Stepwise mutation of an antibody Fv against a DUF4248 domain-containing protein

The target is a DUF4248 domain-containing protein from unclassified Prevotella.

Target sequence: MFITNHYDQNTNQSSAIGRMELAQSYFPFLLPRSAWQKFKRLLRENPDLSGFAKQRRRTFLPSEVDTIYHHLGRP

Starting Fv, with each chain numbered sequentially: VH: QVQLVQSGAEVKKPGASVKVSCKASGYTFTGRMMHWVRQAPGQGLEWMGWILFGAGGVNYAQKVQGRVTMTADTSTSTAYMDLRSLRSDDTAVYYCARLPGYIDGAVWGQGTTVTVSS VL: DIVMTQTPLSLSVTPGQPASISCKSSQSLLYSSGKNYLYWYLQKPGQPPQLLIYEASNRASGVPDRFSGSGSGTDFTLKISRVEAEDVGIYYCMQSREAPYTFGQGTKVEIK

Computed backbone of the complex, before any changes:
Amino acid sequence: MFITNHYDQNTNQSSAIGRMELAQSYFPFLLPRSAWQKFKRLLRENPDLSGFAKQRRRTFLPSEVDTIYHHLGRP
Amino acid sequence: QVQLVQSGAEVKKPGASVKVSCKASGYTFTGRMMHWVRQAPGQGLEWMGWILFGAGGVNYAQKVQGRVTMTADTSTSTAYMDLRSLRSDDTAVYYCARLPGYIDGAVWGQGTTVTVSS
Amino acid sequence: DIVMTQTPLSLSVTPGQPASISCKSSQSLLYSSGKNYLYWYLQKPGQPPQLLIYEASNRASGVPDRFSGSGSGTDFTLKISRVEAEDVGIYYCMQSREAPYTFGQGTKVEIK
């Protein structure tokens, strides 16, 4: 039986972090939605990161996370 | 030029509290992380936590969780580390630091010696 | 917590000779972006730590090219091609892959 391995088709997506998970790393005492709302405001207020506040995806790619870390610090 | 200048040395008794200040100059603080690291005499470096300036995010090392509060005053560009219920093994030099990963590089304060003794 | 283990804990080096310090982590420091969250610091006597190497292999601004970092995952090395008197102090590796940030125990480098 030949089973095509579909887990390779979007490797960047498999490495992505959810926006609420990333937000909670910066605001670990807030509930997920509250953490995201606060984090979203933080992203919006930084000119180099404001595009991330507007993106439609609910996840961040590893390279996007590195950019966020470079500007805010690594939680 | 970015500088972190800390408050002066403190001598405390067990059970007391200490509040160390860290004033930053040479850049805008809001949206940037400040770390606290301590070093007991003759020992290595121990990370205590970070605070995210202006946004109120914090993360504390488990060893000091429940005894530490990190705060910031954005109007004076000053971070604070308040450590309560002091023990003799809290005797250390306490550093504030901007650690690597920031666009502006790494900077450390000069250190604040806290001595806890009977 | 990620445990950082440095070897040796002490080095006594003839001036002009090379030195090599190992740092091993209990978990991979490699992030899915391809970056290793491993840093090398030098703490000279009476001073706060100063950054030498960031992200395993990049020299910080102003650091002489006799310092180099290498490695990935769990095994990292700091090399000093020719030790000078100003290089005396305690060298630390640090990880920021996940909180709590952790340091190696330090390697004291002396001139003999």

Every structure and binding outcome described here is a computational prediction, and none has been measured.

The first mutant combines heavy H35W/W50F with light S33H/Y37W. In the starting template, heavy H35 grazes target R74, and heavy W50 lies against target S25, Y26 and P75. Light S33 and Y37 both hydrogen-bond to target D66, and light Y37 also bonds to target R74. With these swaps installed, the Fv is predicted to be a far inferior binder. No reliable pose emerges, so the loss cannot be traced to any one swap, although three larger side chains may crowd the interface.

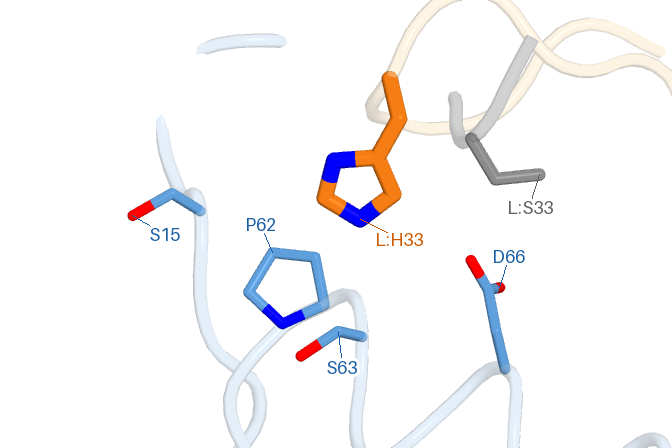
Light S33H near target S15, P62, S63 and D66, with the old side chain in gray, the new one in orange and target residues in blue. Each close-up shows one of several predicted models, with close polar atoms joined by dashes; the text goes by what most predictions agree on, which may be fewer bonds.

Light R97L replaces an arginine that hydrogen-bonds through its backbone to target R74 while holding a like charge nearby. With the leucine in place, the mutant outperforms the template in the prediction and becomes the new template. The backbone bond survives, though heavy V58 loses contact with target F29. Relief of charge repulsion may explain the gain in this setting.

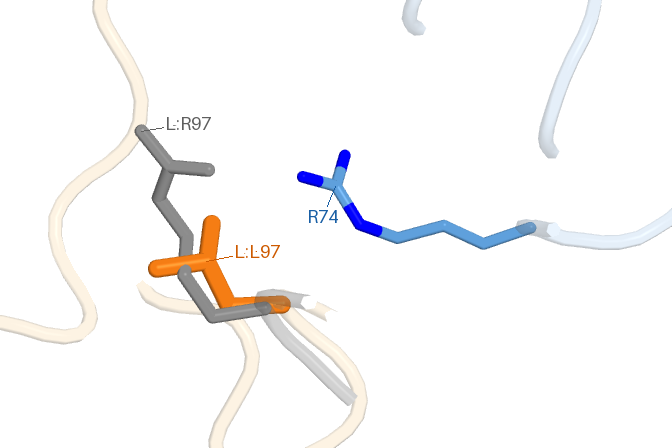
Light R97L beside target R74.

Heavy M33R alters a CDR-H1 residue that nestles among target Y26, G73, R74 and P75 and shares a backbone hydrogen bond with target L72. Following the swap, predicted binding is greatly reduced. The complex cannot be modelled with confidence. A long, positively charged side chain probably suits neither the largely nonpolar surroundings nor the adjacent target R74.

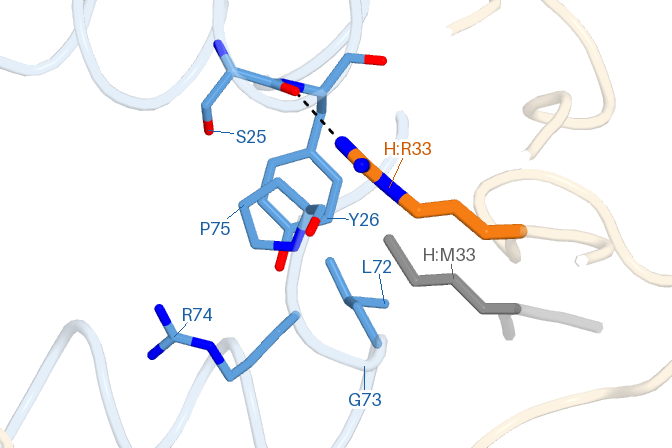
Heavy M33R among target S25, Y26, L72, G73, R74 and P75.

The next mutant joins heavy Y102P to light K35N/Y37H/A99K. Heavy Y102 and light A99 only brush target H70 and P75, respectively. Light K35 rests on target D66, while light Y37 bonds to that aspartate and contacts target Y69 and R74. The computed effect on binding is unfavorable. Light N35 and H37 both bond to target D66, and light K99 reaches target P75. However, light H37 misses target Y69, heavy P102 makes no lasting contact, and heavy L52 leaves target L42. The lost packing may outweigh the new contacts, but no swap is isolated.

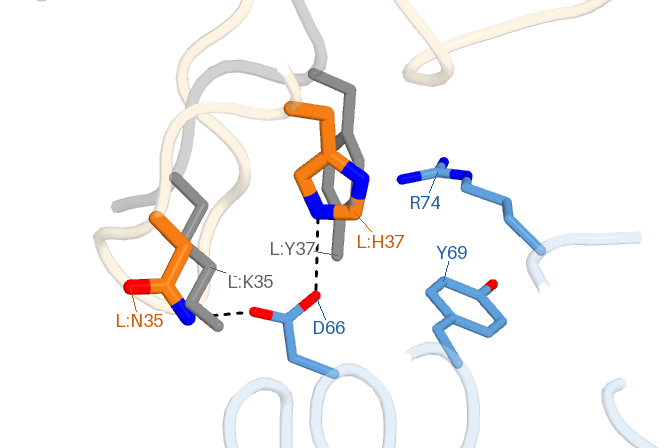
Light K35N/Y37H with target D66, Y69 and R74.

Heavy L52V shortens a CDR-H2 side chain that meets target Y26, F27 and L42. With valine there, the Fv is expected to bind the target worse. Heavy V52 retains only target F27, while heavy W50 loses target Y26 and heavy A55 loses its backbone bond to target K38. Leucine's extra reach seems necessary to span this hydrophobic patch.

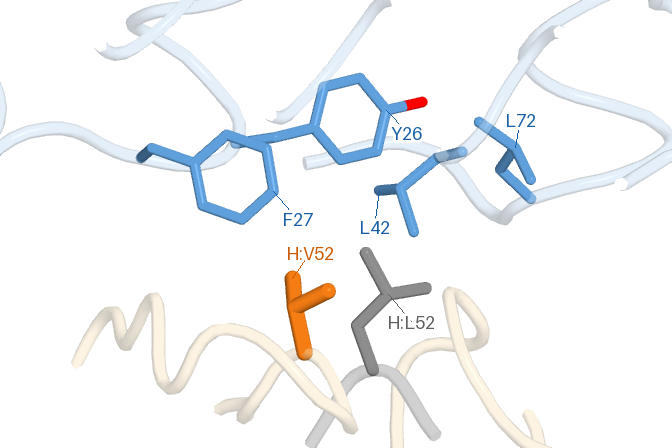
Heavy L52V with target Y26, F27, L42 and L72.

Heavy M33A/F53I is paired with light L97R/A99T. Heavy M33 sits between target Y26 and the target's C-terminal residues, and heavy F53 has no stable partner. Light L97 makes the backbone bond to target R74, and light A99 skims target P75. With all four installed, the Fv is modelled as an inferior binder. The pose shifts, and heavy A33 touches only target L72, without the backbone bond. Light R97 again brings its charge near target R74. New bonds form, including a salt bridge from heavy R32 to target D48, but they apparently cannot compensate. Removing the methionine is a plausible, unproven cause.

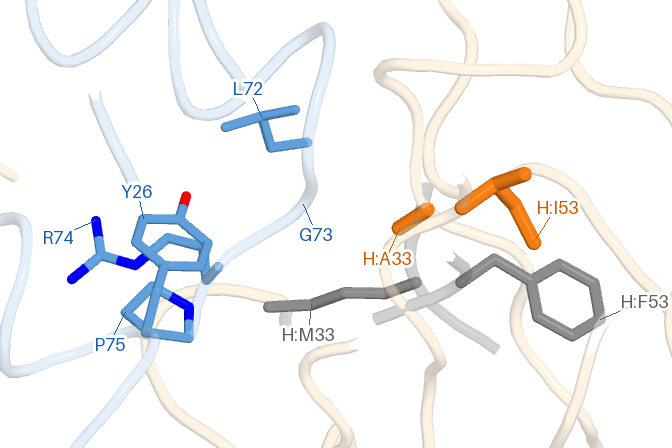
Heavy M33A/F53I with target Y26, L72, G73, R74 and P75.

Light Y31H changes a CDR-L1 ring lying across target P62, V65 and D66. With histidine in place, the mutant roughly matches the template in predicted binding and is not carried forward. Light H31 keeps target P62 and V65. Target D66 gains a salt bridge from light K35, but loses its bond to light S33 and now lies near the like-charged light E55. These changes may cancel out.

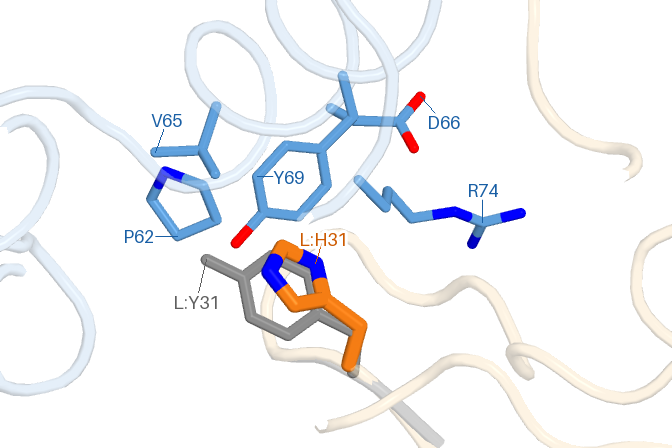
Light Y31H with target P62, V65, D66, Y69 and R74.

Another mutant carries heavy W50M and light Y37L/L97T/A99I. In the template, heavy W50 covers target Y26 and P75, and light Y37 bonds to target D66 while touching target Y69 and R74. Light L97 bonds to target R74 through its backbone, and light A99 just reaches target P75. Following these swaps, computed binding falls sharply. There is no trustworthy pose to inspect. Removing two aromatic interface residues is a likely cause, though their separate effects are unknown.

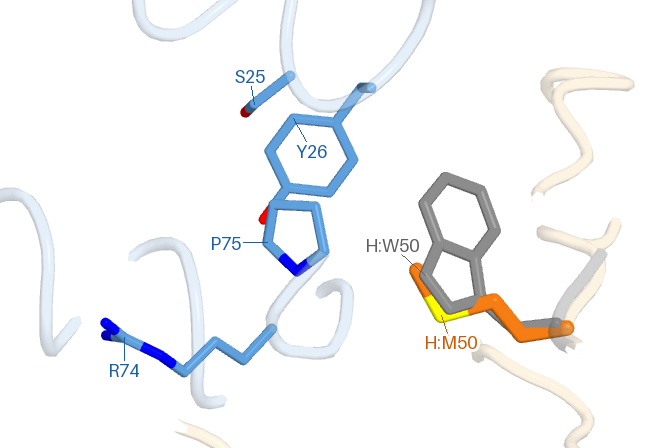
Heavy W50M, laid onto the earlier design's pose, with target S25, Y26, R74 and P75.

Light S96M enlarges a CDR-L3 residue whose backbone bonds to target R74. The predicted effect on binding is unfavorable. That bond persists, heavy V58 regains target F29, and light Y101 bonds to the backbone of target P75. Heavy M33, however, loses its backbone bond to target L72, which suggests that the added bulk disturbs how the target's C-terminus sits between the chains.

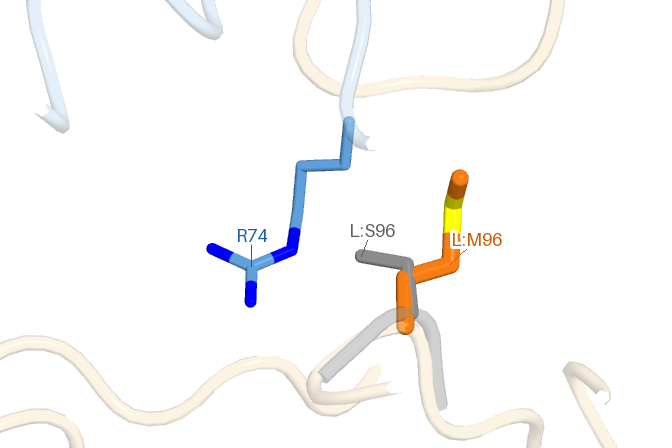
Light S96M beside target R74.

Light S32L replaces a CDR-L1 serine that touches target P62. With this swap, the Fv is expected to bind about as well as before, and the template is kept. Light L32 touches the same proline and gains no other partner, so its extra nonpolar surface appears to go unused.

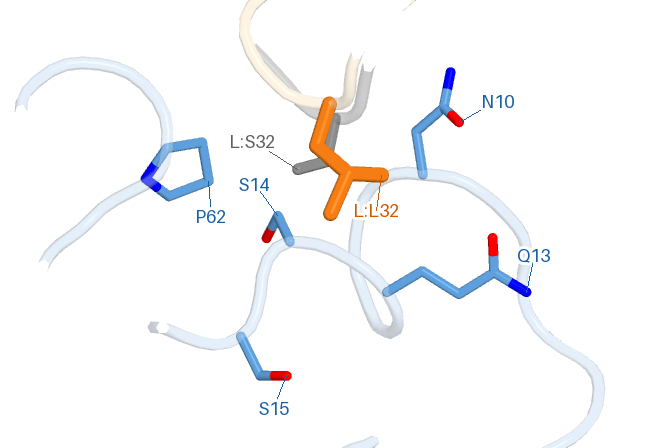
Light S32L with target N10, Q13, S14, S15 and P62.

Heavy M33L revisits the methionine that contacts target Y26, G73, R74 and P75 and bonds to the backbone of target L72. With leucine installed, the Fv is predicted to be a superior binder and becomes the template. Heavy L33 gives up target P75 but keeps the rest, and heavy R32 and Y102 now engage target H71. A compact, branched nonpolar side chain may fill this site while letting neighboring residues settle closer.

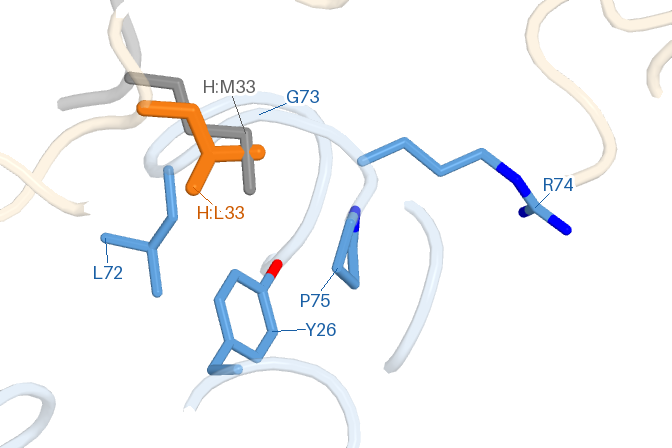
Heavy M33L with target Y26, L72, G73, R74 and P75.

Heavy R32T is combined with light Y31F/S32F/S96G. Heavy R32 bonds to the backbone of target H71, and light Y31 covers target P62, V65 and D66. Light S32 touches target Q13 and P62, and the light S96 backbone bonds to target R74. With these in place, the mutant is computed to be about level with the template, which stays. Heavy T32 meets target L72, light F31 lies on target V65, Y69 and R74, and light F32 spreads over target S15, A16, I17, P62 and V65. Light G96 keeps its bond. The wider packing may be offset by lost hydrogen bonds at heavy positions 32 and 55.

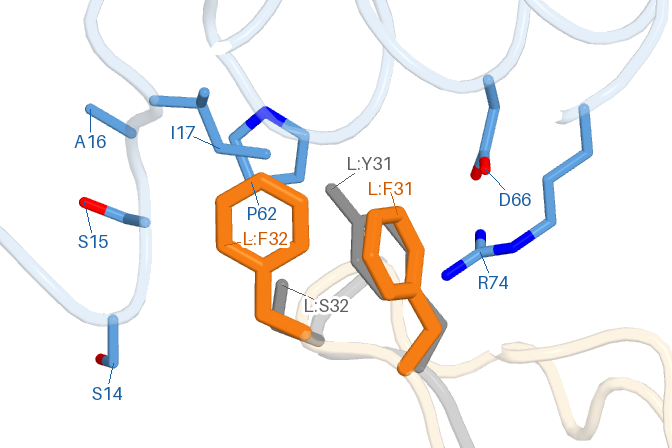
Light Y31F/S32F with target S14, S15, A16, I17, P62, D66 and R74.

Heavy W50L removes the CDR-H2 indole that rests against target Y26 and P75. Following this single swap, modelled binding is much reduced, and no dependable pose is found. Leucine is also hydrophobic, so the size and flat face of tryptophan probably matter. This agrees with the poor showing of both earlier mutants that replaced it.

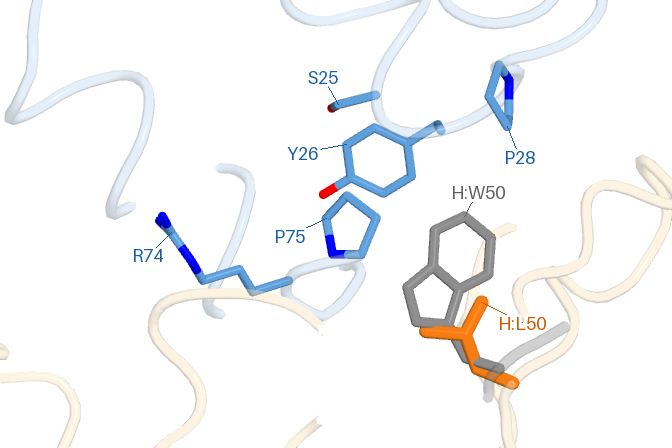
Heavy W50L with target S25, Y26, P28, R74 and P75.

Heavy I103T alters a CDR-H3 residue that has only a glancing contact with target H70 in this template. The predicted effect is neutral, and the swap is not retained. Heavy T103 has no consistent partner, suggesting that there is little to lose here.

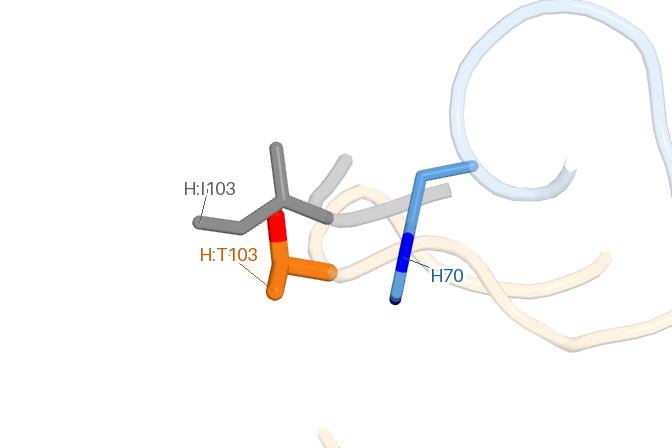
Heavy I103T beside target H70.

Heavy L33S/A55F comes with light Y31H/S96F. Heavy L33 contacts target Y26, G73 and R74, and heavy A55 meets target F27 and K38. Light Y31 covers target P62, V65 and D66, and light S96 bonds to target R74. With these swaps, the Fv is expected to bind less well. The two phenylalanines add packing, but light H31 holds only target P62, and heavy S33 keeps only its backbone bond to target L72. Light S33 and Y101 also lose their bonds to target D66 and R74, respectively. An underfilled site at heavy position 33 may contribute, as may bulk at light position 96.

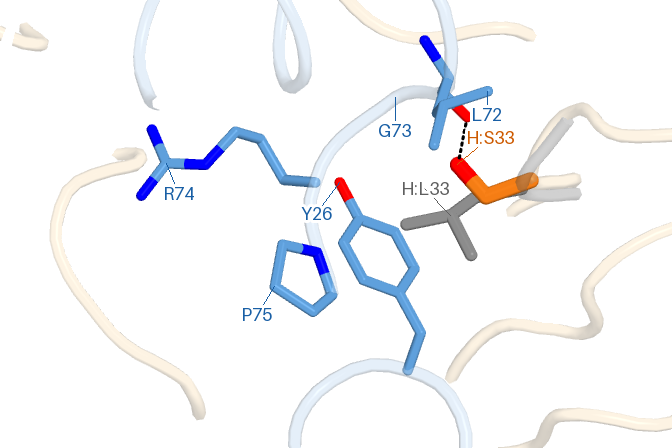
Heavy L33S with target Y26, L72, G73, R74 and P75.

Heavy L33F changes only the leucine that lies against target Y26, G73 and R74 and pairs with the backbone of target L72. With phenylalanine installed, the Fv is predicted to be a far poorer binder. The ring touches all those residues and target P75, yet the backbone bond disappears. It is probably too bulky to let the two main chains pair properly.

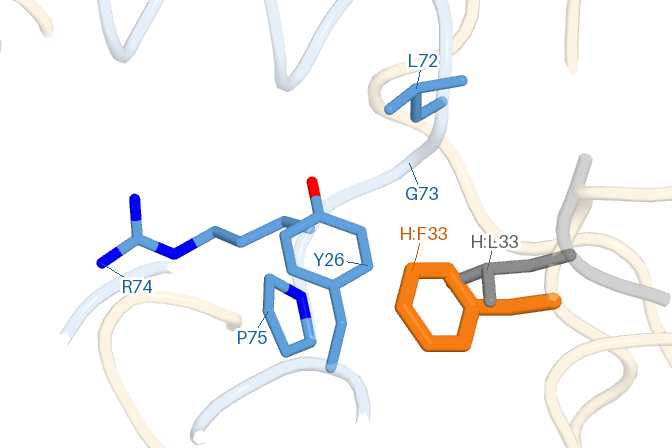
Heavy L33F with target Y26, L72, G73, R74 and P75.

Heavy V58Y replaces a CDR-H2 valine that leans on target F29. With tyrosine in place, the mutant surpasses the template in predicted binding and succeeds it. Heavy Y58 has the same partner, while heavy A55 loses its contacts with target F27 and K38. An aromatic ring may cover the target's phenylalanine better than valine does, although the contacts alone do not explain the gain.

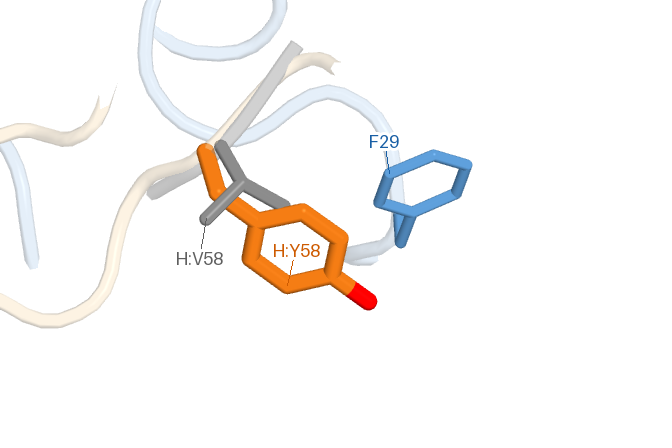
Heavy V58Y beside target F29.

Heavy F29S/P100D is joined with light S32A/L97R. Neither heavy residue contacts the target consistently, while light S32 touches target P62 and light L97 makes its backbone bond to target R74. Following these swaps, predicted binding is enhanced, and the mutant becomes the template. Heavy S29 makes no stable contact, heavy D100 grazes target Y69 and G73, and light A32 stays on target P62. Light R97 keeps the backbone bond and restores the like charge near target R74, which is evidently tolerable here. The new aspartate might offset that charge, but the contacts give no clear explanation, and no single swap can take the credit.

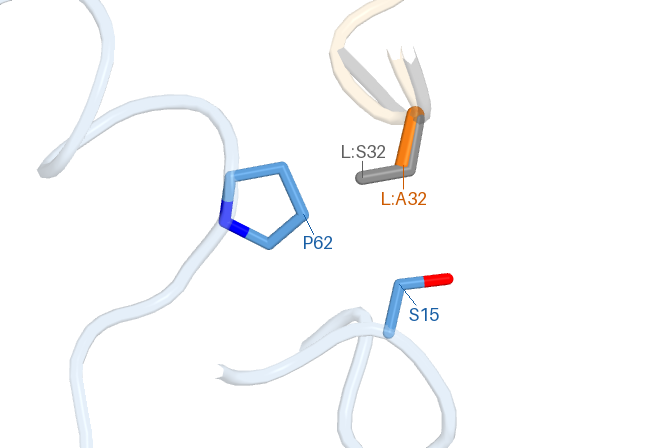
Light S32A with target S15 and P62.

This last template is the best design overall, with a confidently modelled interface and far better predicted binding than the start. It carries heavy F29S/M33L/V58Y/P100D and light S32A, with light position 97 back at its original arginine.

Final Fv: VH: QVQLVQSGAEVKKPGASVKVSCKASGYTSTGRLMHWVRQAPGQGLEWMGWILFGAGGYNYAQKVQGRVTMTADTSTSTAYMDLRSLRSDDTAVYYCARLDGYIDGAVWGQGTTVTVSS VL: DIVMTQTPLSLSVTPGQPASISCKSSQSLLYASGKNYLYWYLQKPGQPPQLLIYEASNRASGVPDRFSGSGSGTDFTLKISRVEAEDVGIYYCMQSREAPYTFGQGTKVEIK

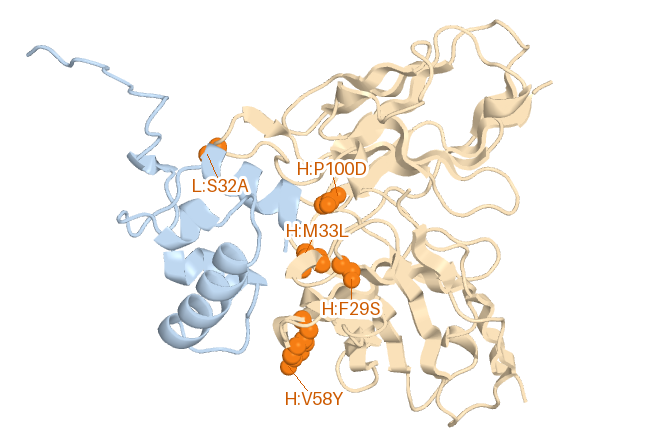
The final complex, with the target in pale blue, the binder in pale orange and side chains that differ from the start as orange spheres.

The predictions favor a binder that holds the target's C-terminal stretch, L72 to P75, between its two chains and covers the adjacent hydrophobic patch. Heavy position 33 does best with a medium-sized aliphatic side chain, leucine ahead of methionine, that preserves the backbone bond to target L72. Tryptophan is preferred at heavy 50 against target Y26 and P75, leucine at heavy 52 against target Y26, F27 and L42, and tyrosine at heavy 58 against target F29. On the light chain, the favored designs keep S33 and Y37 as hydrogen-bond partners for target D66, while light S96, R97 and Y101 bond to target R74 in the final model. Light positions 31 and 32 and heavy position 103 tolerate the single swaps tried, and light 97 can be leucine or arginine depending on context.

The models argue against arginine or phenylalanine at heavy 33 and, less certainly, against very small residues there. They also disfavor shrinking heavy W50 or L52 and enlarging light S96. Replacing light Y37 looks risky, though it is tested only in combination. Extra contacts do not by themselves improve predicted binding, particularly when they come at the cost of the backbone bond to target L72.